The binder covered a surface of the probable chemoreceptor glutamine deamidase CheD from Nitrospirota that was made mostly of loops, with a few helical residues, and that mixed nonpolar patches with polar and charged groups.

Target sequence: MTPIHTPDALKVYLQPGELYVGEEPTKVVTVLGSCVSVTLFCKRLQIGAICHGVLPHCRKVKKCHELCRDSFKYVDCSLHYMIGRMRSSGCMDSELEVKLFGGADTLPSQKENTIGSMNVKMALEMIRQEHLRIIAADVGDSFGRKIIFLTHTGDVYLKRLKDAAALVQKPGVTFKTRGK

Starting binder, a 63-residue minibinder: NEIDWKNLTVDQLQALAQEYKEKGYTFEEFSEIFKKKAKGSTDYGDGLTLEDRLEIAKIVFEQ

Computed backbone of the complex, before any changes:
């Protein structure tokens, strides 16, 4: 029995607008509401990448070129960067395992073109344009997600949070009703 | 509880914008209130500016 994870893998907590490319075994943890994560993995090279996109596309920038690395808050920029990094490491496109997570509708009164749905649509369109194949997805709906991505195996462990409202509430405050 | 306008998550910001929209505020009115309440705010995670936060709110108001 050979474990998929190593006991000493690095641990990274991925914040919104951040991106990680794992050249060594890493557990990457992130929590998704309306944001999306795209994971890329090459089994032959044991290299994986993950983003945490907040918005689908930069609406204000017309000349967004290769110099804007801190634009990883955008799904399109993050995916372009990650695909480029996997290719430069020697991964062929046919070897890329792509997974997509997040994009919840976290507001009960929103109807269409939610931020979550826009993020999912952008990711899907780019993956299609790059002729890549999604092998797993868990997107949309009204619940948040906590995921753990293992960069050396490509595995994604997912826990659905019961209510997206938990993502919008402040940490619990002890109620004090005896106030005098 | 008092709202921590300076440290809202992406989804908390969306919920707050939706609340103000439902109370009848325009995006312009919300934007001015947000700028005052979030004065001196840091980025939400690394990479979100005040302008990014306002872009998120604008999308909510457009829904």

Helix 1 of the binder lay against target S34, T106, L107 and V168, while helix 3 faced target L55, R59, K73 and I115. Every structure and binding outcome described here came from computation, not from experiment. Each round changed binder residues in the reference, the best design up to that point, and was judged against it.

Round 1 made D52->E + E55->D + I56->Y in helix 3. D52 had formed a salt bridge with target K73, and E55 and I56 had rested on target L55. Predicted binding was much weaker. The variant could not be placed reliably, so its contacts were unknown, although a bulky tyrosine may have crowded L55.

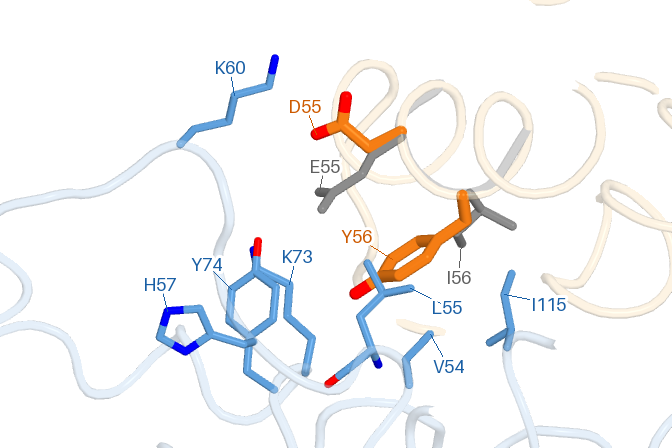
I56->Y and E55->D near target L55, K73 and I115, with the variant laid onto the earlier pose, old side chains in gray, new ones in orange and target residues in blue. Throughout, dashed lines are the polar contacts of just the one model drawn; a bond that most other predictions lack is treated as absent in the text.

Round 2 tested Q12->K + Y44->F + E62->F. Q12 in helix 1 had touched target V168 and hydrogen-bonded to the Q169 backbone, loop residue Y44 had grazed target P16, and E62 in helix 3 had paired with target R59. Predicted affinity decreased sharply. The binder shifted, K12 kept only the V168 contact, and neither phenylalanine engaged the target. The lost hydrogen bond and salt bridge probably both mattered.

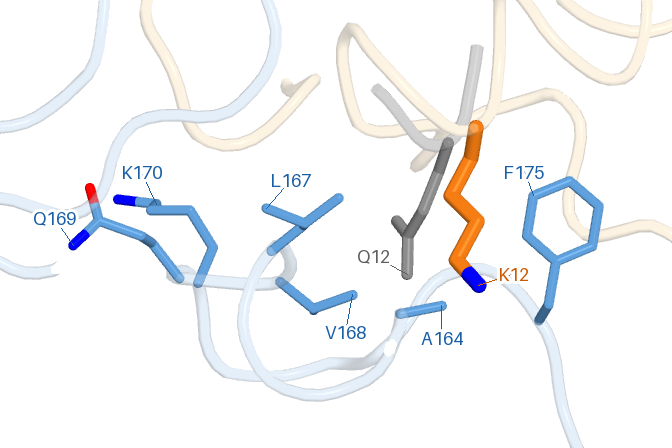
Q12->K beside target V168, Q169 and K170.

In round 3, the changes were D11->T + Q14->V + Q63->H. In helix 1, D11 had hydrogen-bonded to target S34 and T106, and Q14 had bonded to S34 while lying against target L107 and I115. The terminal Q63 had bonded to the target N113 backbone. This variant was a far poorer predicted binder, with no dependable docking position. Short, branched side chains at 11 and 14 may have been unable to sustain the bonds to S34.

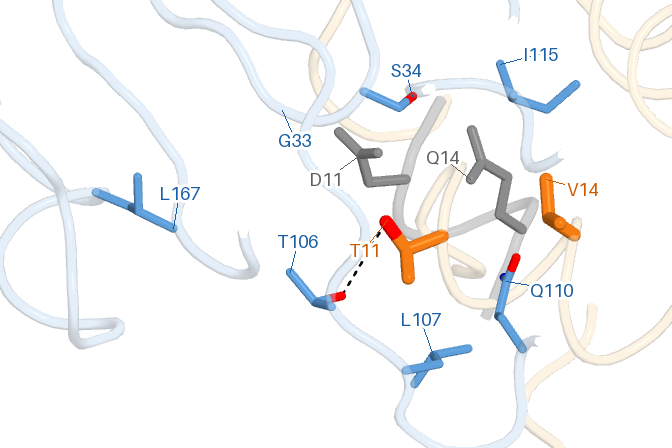
D11->T and Q14->V near target S34, T106, L107 and I115.

Round 4 introduced I59->V in helix 3, where isoleucine had leaned on target R59 and I115. Predicted binding was stronger, and the variant became the reference. V59 kept I115 and touched target L55 in place of R59, while binder Q63 lost its bond to N113. The smaller side chain may have fitted this nonpolar patch more comfortably.

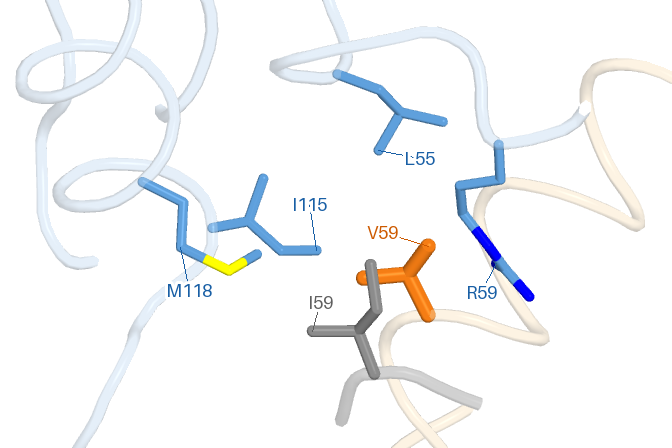
I59->V among target L55, R59, I115 and M118.

Round 5 combined Q14->I + V59->I + Q63->E. Q14 had engaged target S34, L107 and I115, V59 had touched target L55 and I115, and Q63 now lay on target M118. A large decrease in predicted affinity followed. I14 retained only I115, I59 kept the valine's partners, E63 merely brushed target K111 and N113, and binder K21 came near the like-charged K111. Isoleucine cannot hydrogen-bond to S34 through its side chain, a plausible cost, though the changes were not separated.

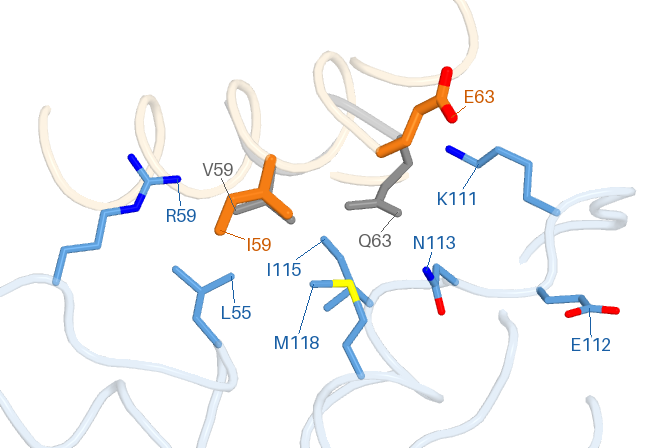
V59->I and Q63->E near target L55, K111, N113, I115 and M118.

Round 6 examined D52->E alone, lengthening the helix 3 partner of target K73 by one methylene. The result was a much poorer predicted binder. E52 kept the salt bridge and added contacts with target L55 and Y74, but the binder moved: its V10 left target P16 and C35, and its D11 lost the bond to target T106. The extra reach may have displaced the binder, so more local contacts did not mean a better overall fit.

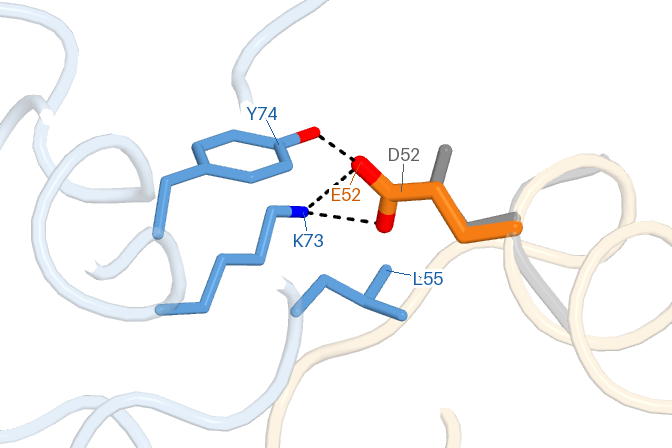
D52->E beside target L55, K73 and Y74, with the old binder laid onto the new pose.

Round 7 applied E62->S to the helix 3 glutamate that paired with target R59. Predicted binding was weaker. Serine made no lasting contact, and new contacts from binder G47 to target P16 and binder L48 to target V54 evidently did not compensate. A short, neutral side chain probably left the arginine without a useful charge partner.

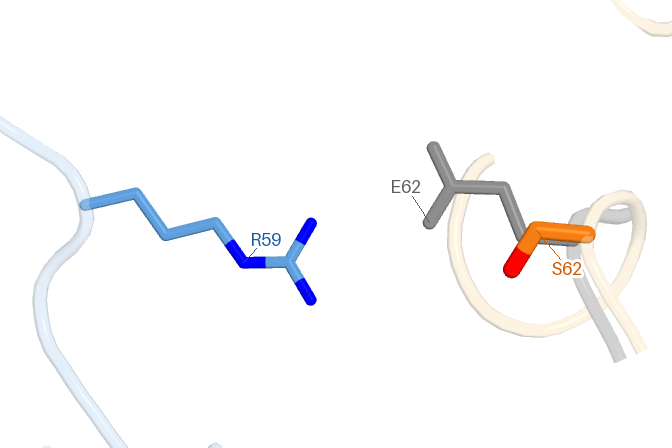
E62->S near target R59.

In round 8, D11->N altered the helix 1 residue that lay on target G33 and bonded to T106 and to both the side chain and backbone of S34. Predicted affinity decreased steeply, and no trustworthy complex emerged. Asparagine is close to aspartate in size but trades an acceptor oxygen for a donor group and loses the charge, which suggested that this loop needed the carboxylate itself.

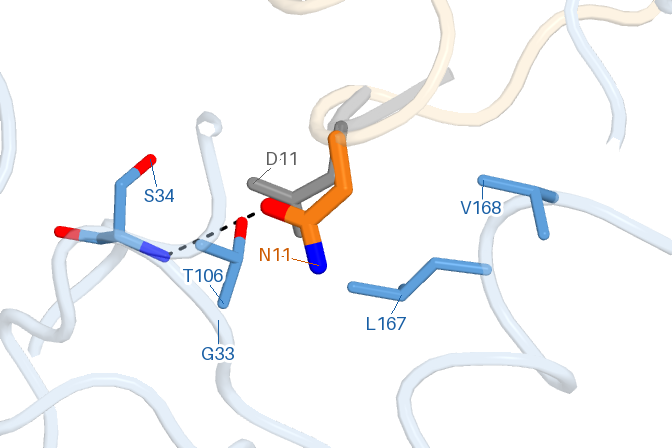
D11->N beside target G33, S34 and T106.

Round 9 placed Q12->K + Q14->F + E22->Q along helix 1. Q12 had touched target V168 and K170, Q14 had engaged target S34, L107 and I115, and E22 had hydrogen-bonded to target S109. Predicted binding was far weaker, and the binder's position was left uncertain. Phenylalanine could not have kept the S34 bond, and lysine may have been repelled by K170.

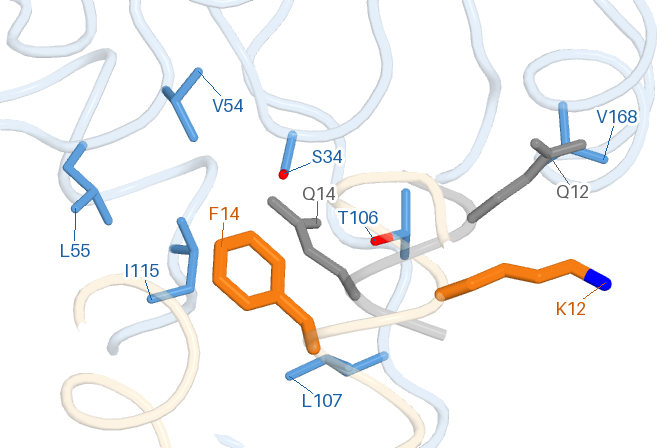
Q14->F and Q12->K near target S34, L107, I115 and V168.

Round 10 tried T42->K at a loop position with no regular target contact. Predicted affinity was essentially unchanged, and the reference stayed. The lysine also remained clear of the target, and binder L48 lost its contact with target P16 at no apparent cost.

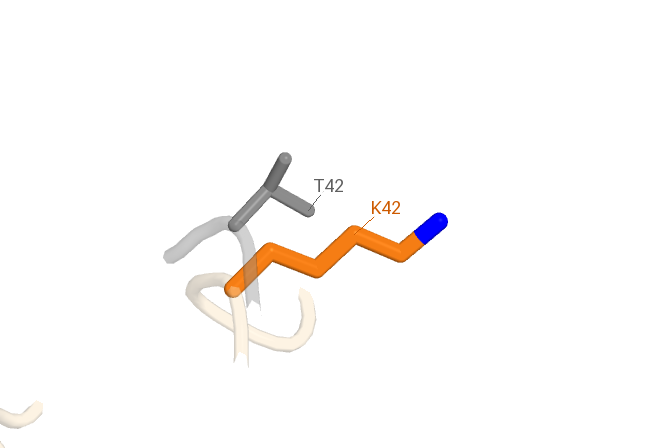
T42->K, with no target residue close enough to be drawn.

Round 11 made Y25->L in another loop, where tyrosine had not engaged the target. The variant was a comparable predicted binder and was not carried forward. Leucine found no partner either, as expected for a position outside the interface.

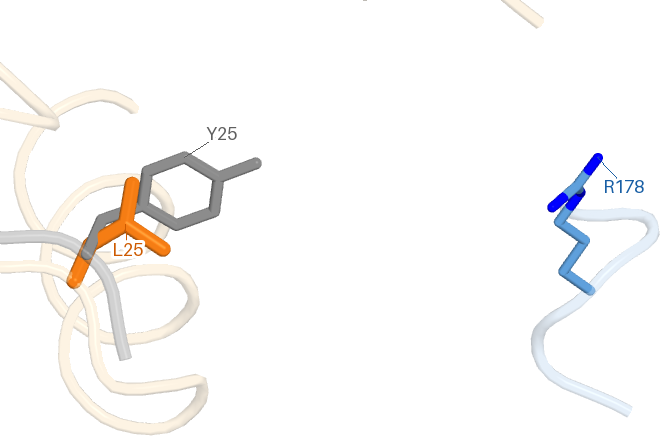
Y25->L, with target R178 nearby.

In round 12, V10->I enlarged a helix 1 residue that sat against target P16, C35 and V54. Predicted binding was about as strong as before, so valine was retained. Isoleucine touched the same residues, suggesting that this nonpolar patch accepted the added carbon without benefiting from it.

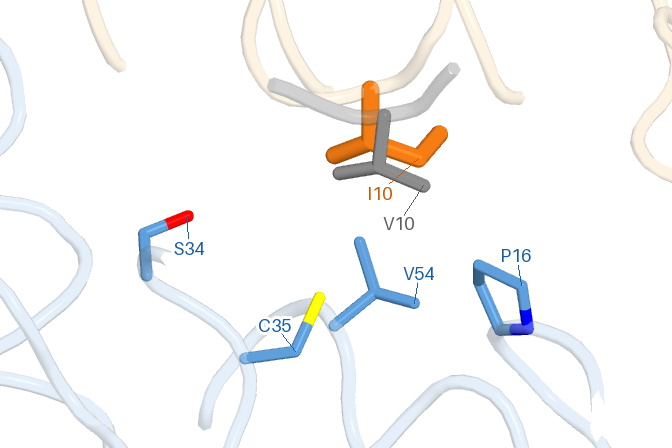
V10->I against target P16, C35 and V54.

Round 13 joined N1->H + D52->P + K58->L. The terminal N1 and helix 3 residue K58 had no persistent target partners, whereas D52 had paired with target K73. Predicted affinity decreased greatly. H1 stayed free, L58 only grazed target R59, and P52 touched K73 without a salt bridge. Losing that charge pair, perhaps with some helix distortion from proline, was the likeliest cause.

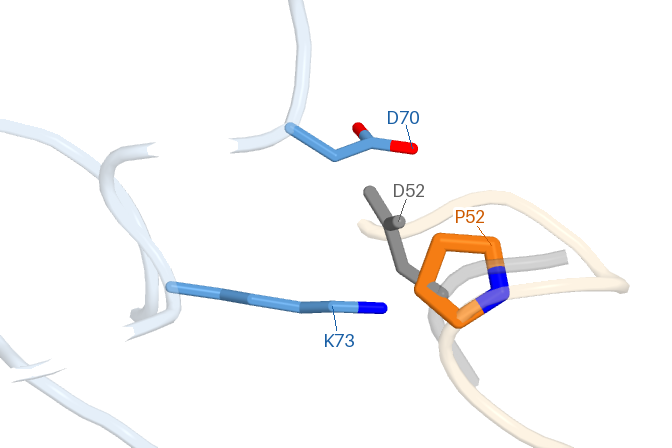
D52->P near target D70 and K73.

Round 14 tested E51->N in helix 3, where glutamate had formed a salt bridge with target K60. There was no appreciable difference in predicted binding, and the reference was kept. Asparagine made no consistent contact, so this salt bridge appeared dispensable.

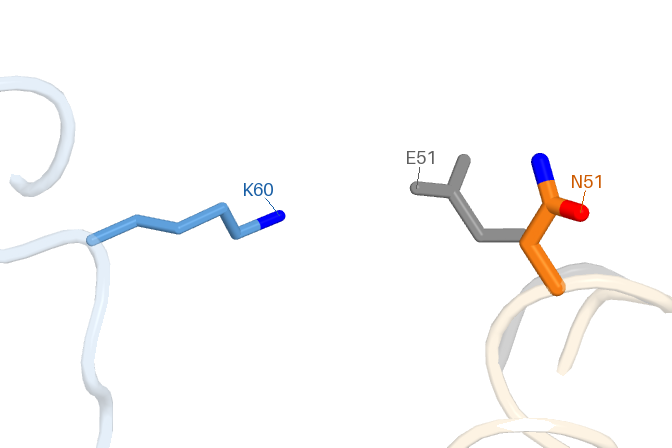
E51->N near target K60.

Round 15 brought D11->L + Q14->S + Q18->S to helix 1. D11 and Q14 had bonded to target S34, and Q18 had touched target L107 and Q110 and bonded to S109. This was a much poorer predicted binder. The binder repositioned, with L11 against target D105, T106 and A164, S14 scarcely reaching target I115, and S18 out of contact. The new nonpolar contacts apparently could not replace the hydrogen bonds and the reach of the glutamines.

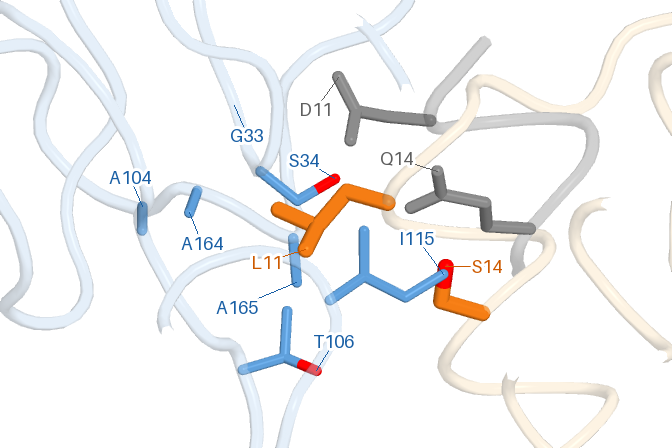
D11->L and Q14->S near target G33, S34, T106, I115 and A164.

Round 16 made E29->Q + F34->L + D43->Y, the first two in helix 2 and the third in the following loop. None of the old residues had held a contact with the target. Predicted affinity increased, and this variant became the reference. Q29 and L34 stayed off the target, while Y43 lay against target D70 and hydrogen-bonded to it. The binder shifted, bringing its D46, G47 and D52 to target P16, K73 and L55, respectively, while its V10 left P16 and C35 and its D11 released T106. Replacing an acid with a hydrogen-bond donor near D70 plausibly helped, but the helix 2 changes could also have contributed.

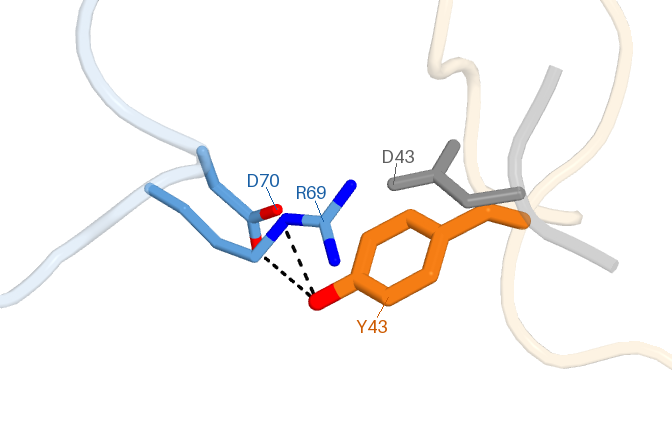
D43->Y beside target R69 and D70, with the old binder laid onto the new pose.

Round 17 tested I3->L + G47->Q + V59->D. Loop residue I3 had touched target P171, the backbone of loop residue G47 had bonded to target K73, and V59 now sat against target T114, I115 and M118. Predicted binding was much weaker, with no credible placement of the binder. A charge in that largely nonpolar patch was probably costly, and replacing glycine may have strained the loop.

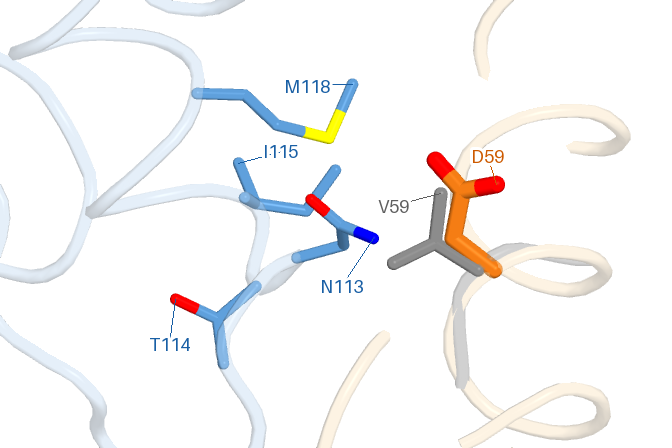
V59->D near target T114, I115 and M118, with the variant laid onto the earlier pose.

The best design was the round 16 variant, carrying E29->Q + F34->L + D43->Y + I59->V. It was a far better predicted binder than the start, and its interface was modelled with confidence.

Final binder sequence: NEIDWKNLTVDQLQALAQEYKEKGYTFEQFSEILKKKAKGSTYYGDGLTLEDRLEIAKVVFEQ

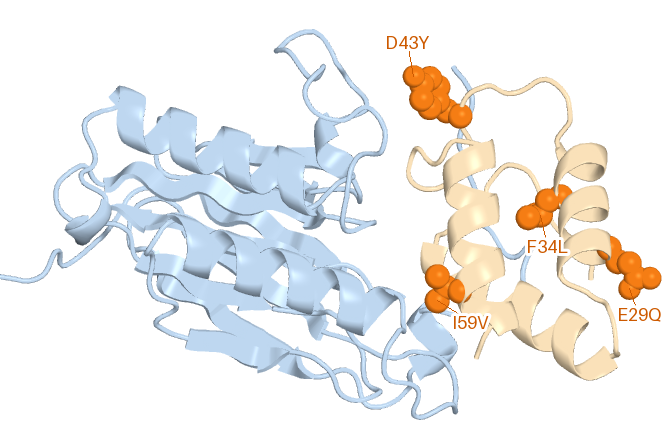
The whole final complex, with the target in pale blue, the binder in pale orange and side chains that differ from the start as orange spheres.

Overall, the predictions favored a polar anchor in helix 1, with aspartate at binder position 11 and glutamine at 14, both bonded to target S34. Even asparagine was a poor substitute at 11, while the evidence for 14 came only from combined changes. Nonpolar side chains suited the neighboring patches: valine or isoleucine at 10 for target V54, I56 for target L55 and I115, and valine rather than isoleucine at 59 for target I115.

The predictions also favored acids in helix 3 facing target K73 and R59, particularly the short aspartate at 52. Glutamate outperformed serine at 62, although binder E51, D52 and E55 were the partners of R59 in the final complex. Tyrosine at 43 toward target D70 belonged to a favorable combination, and positions 25, 42 and 51 tolerated the substitutions tried. The predictions argued against losing the S34 hydrogen bonds, lengthening or neutralizing D52 and, less certainly, placing a charge at 59.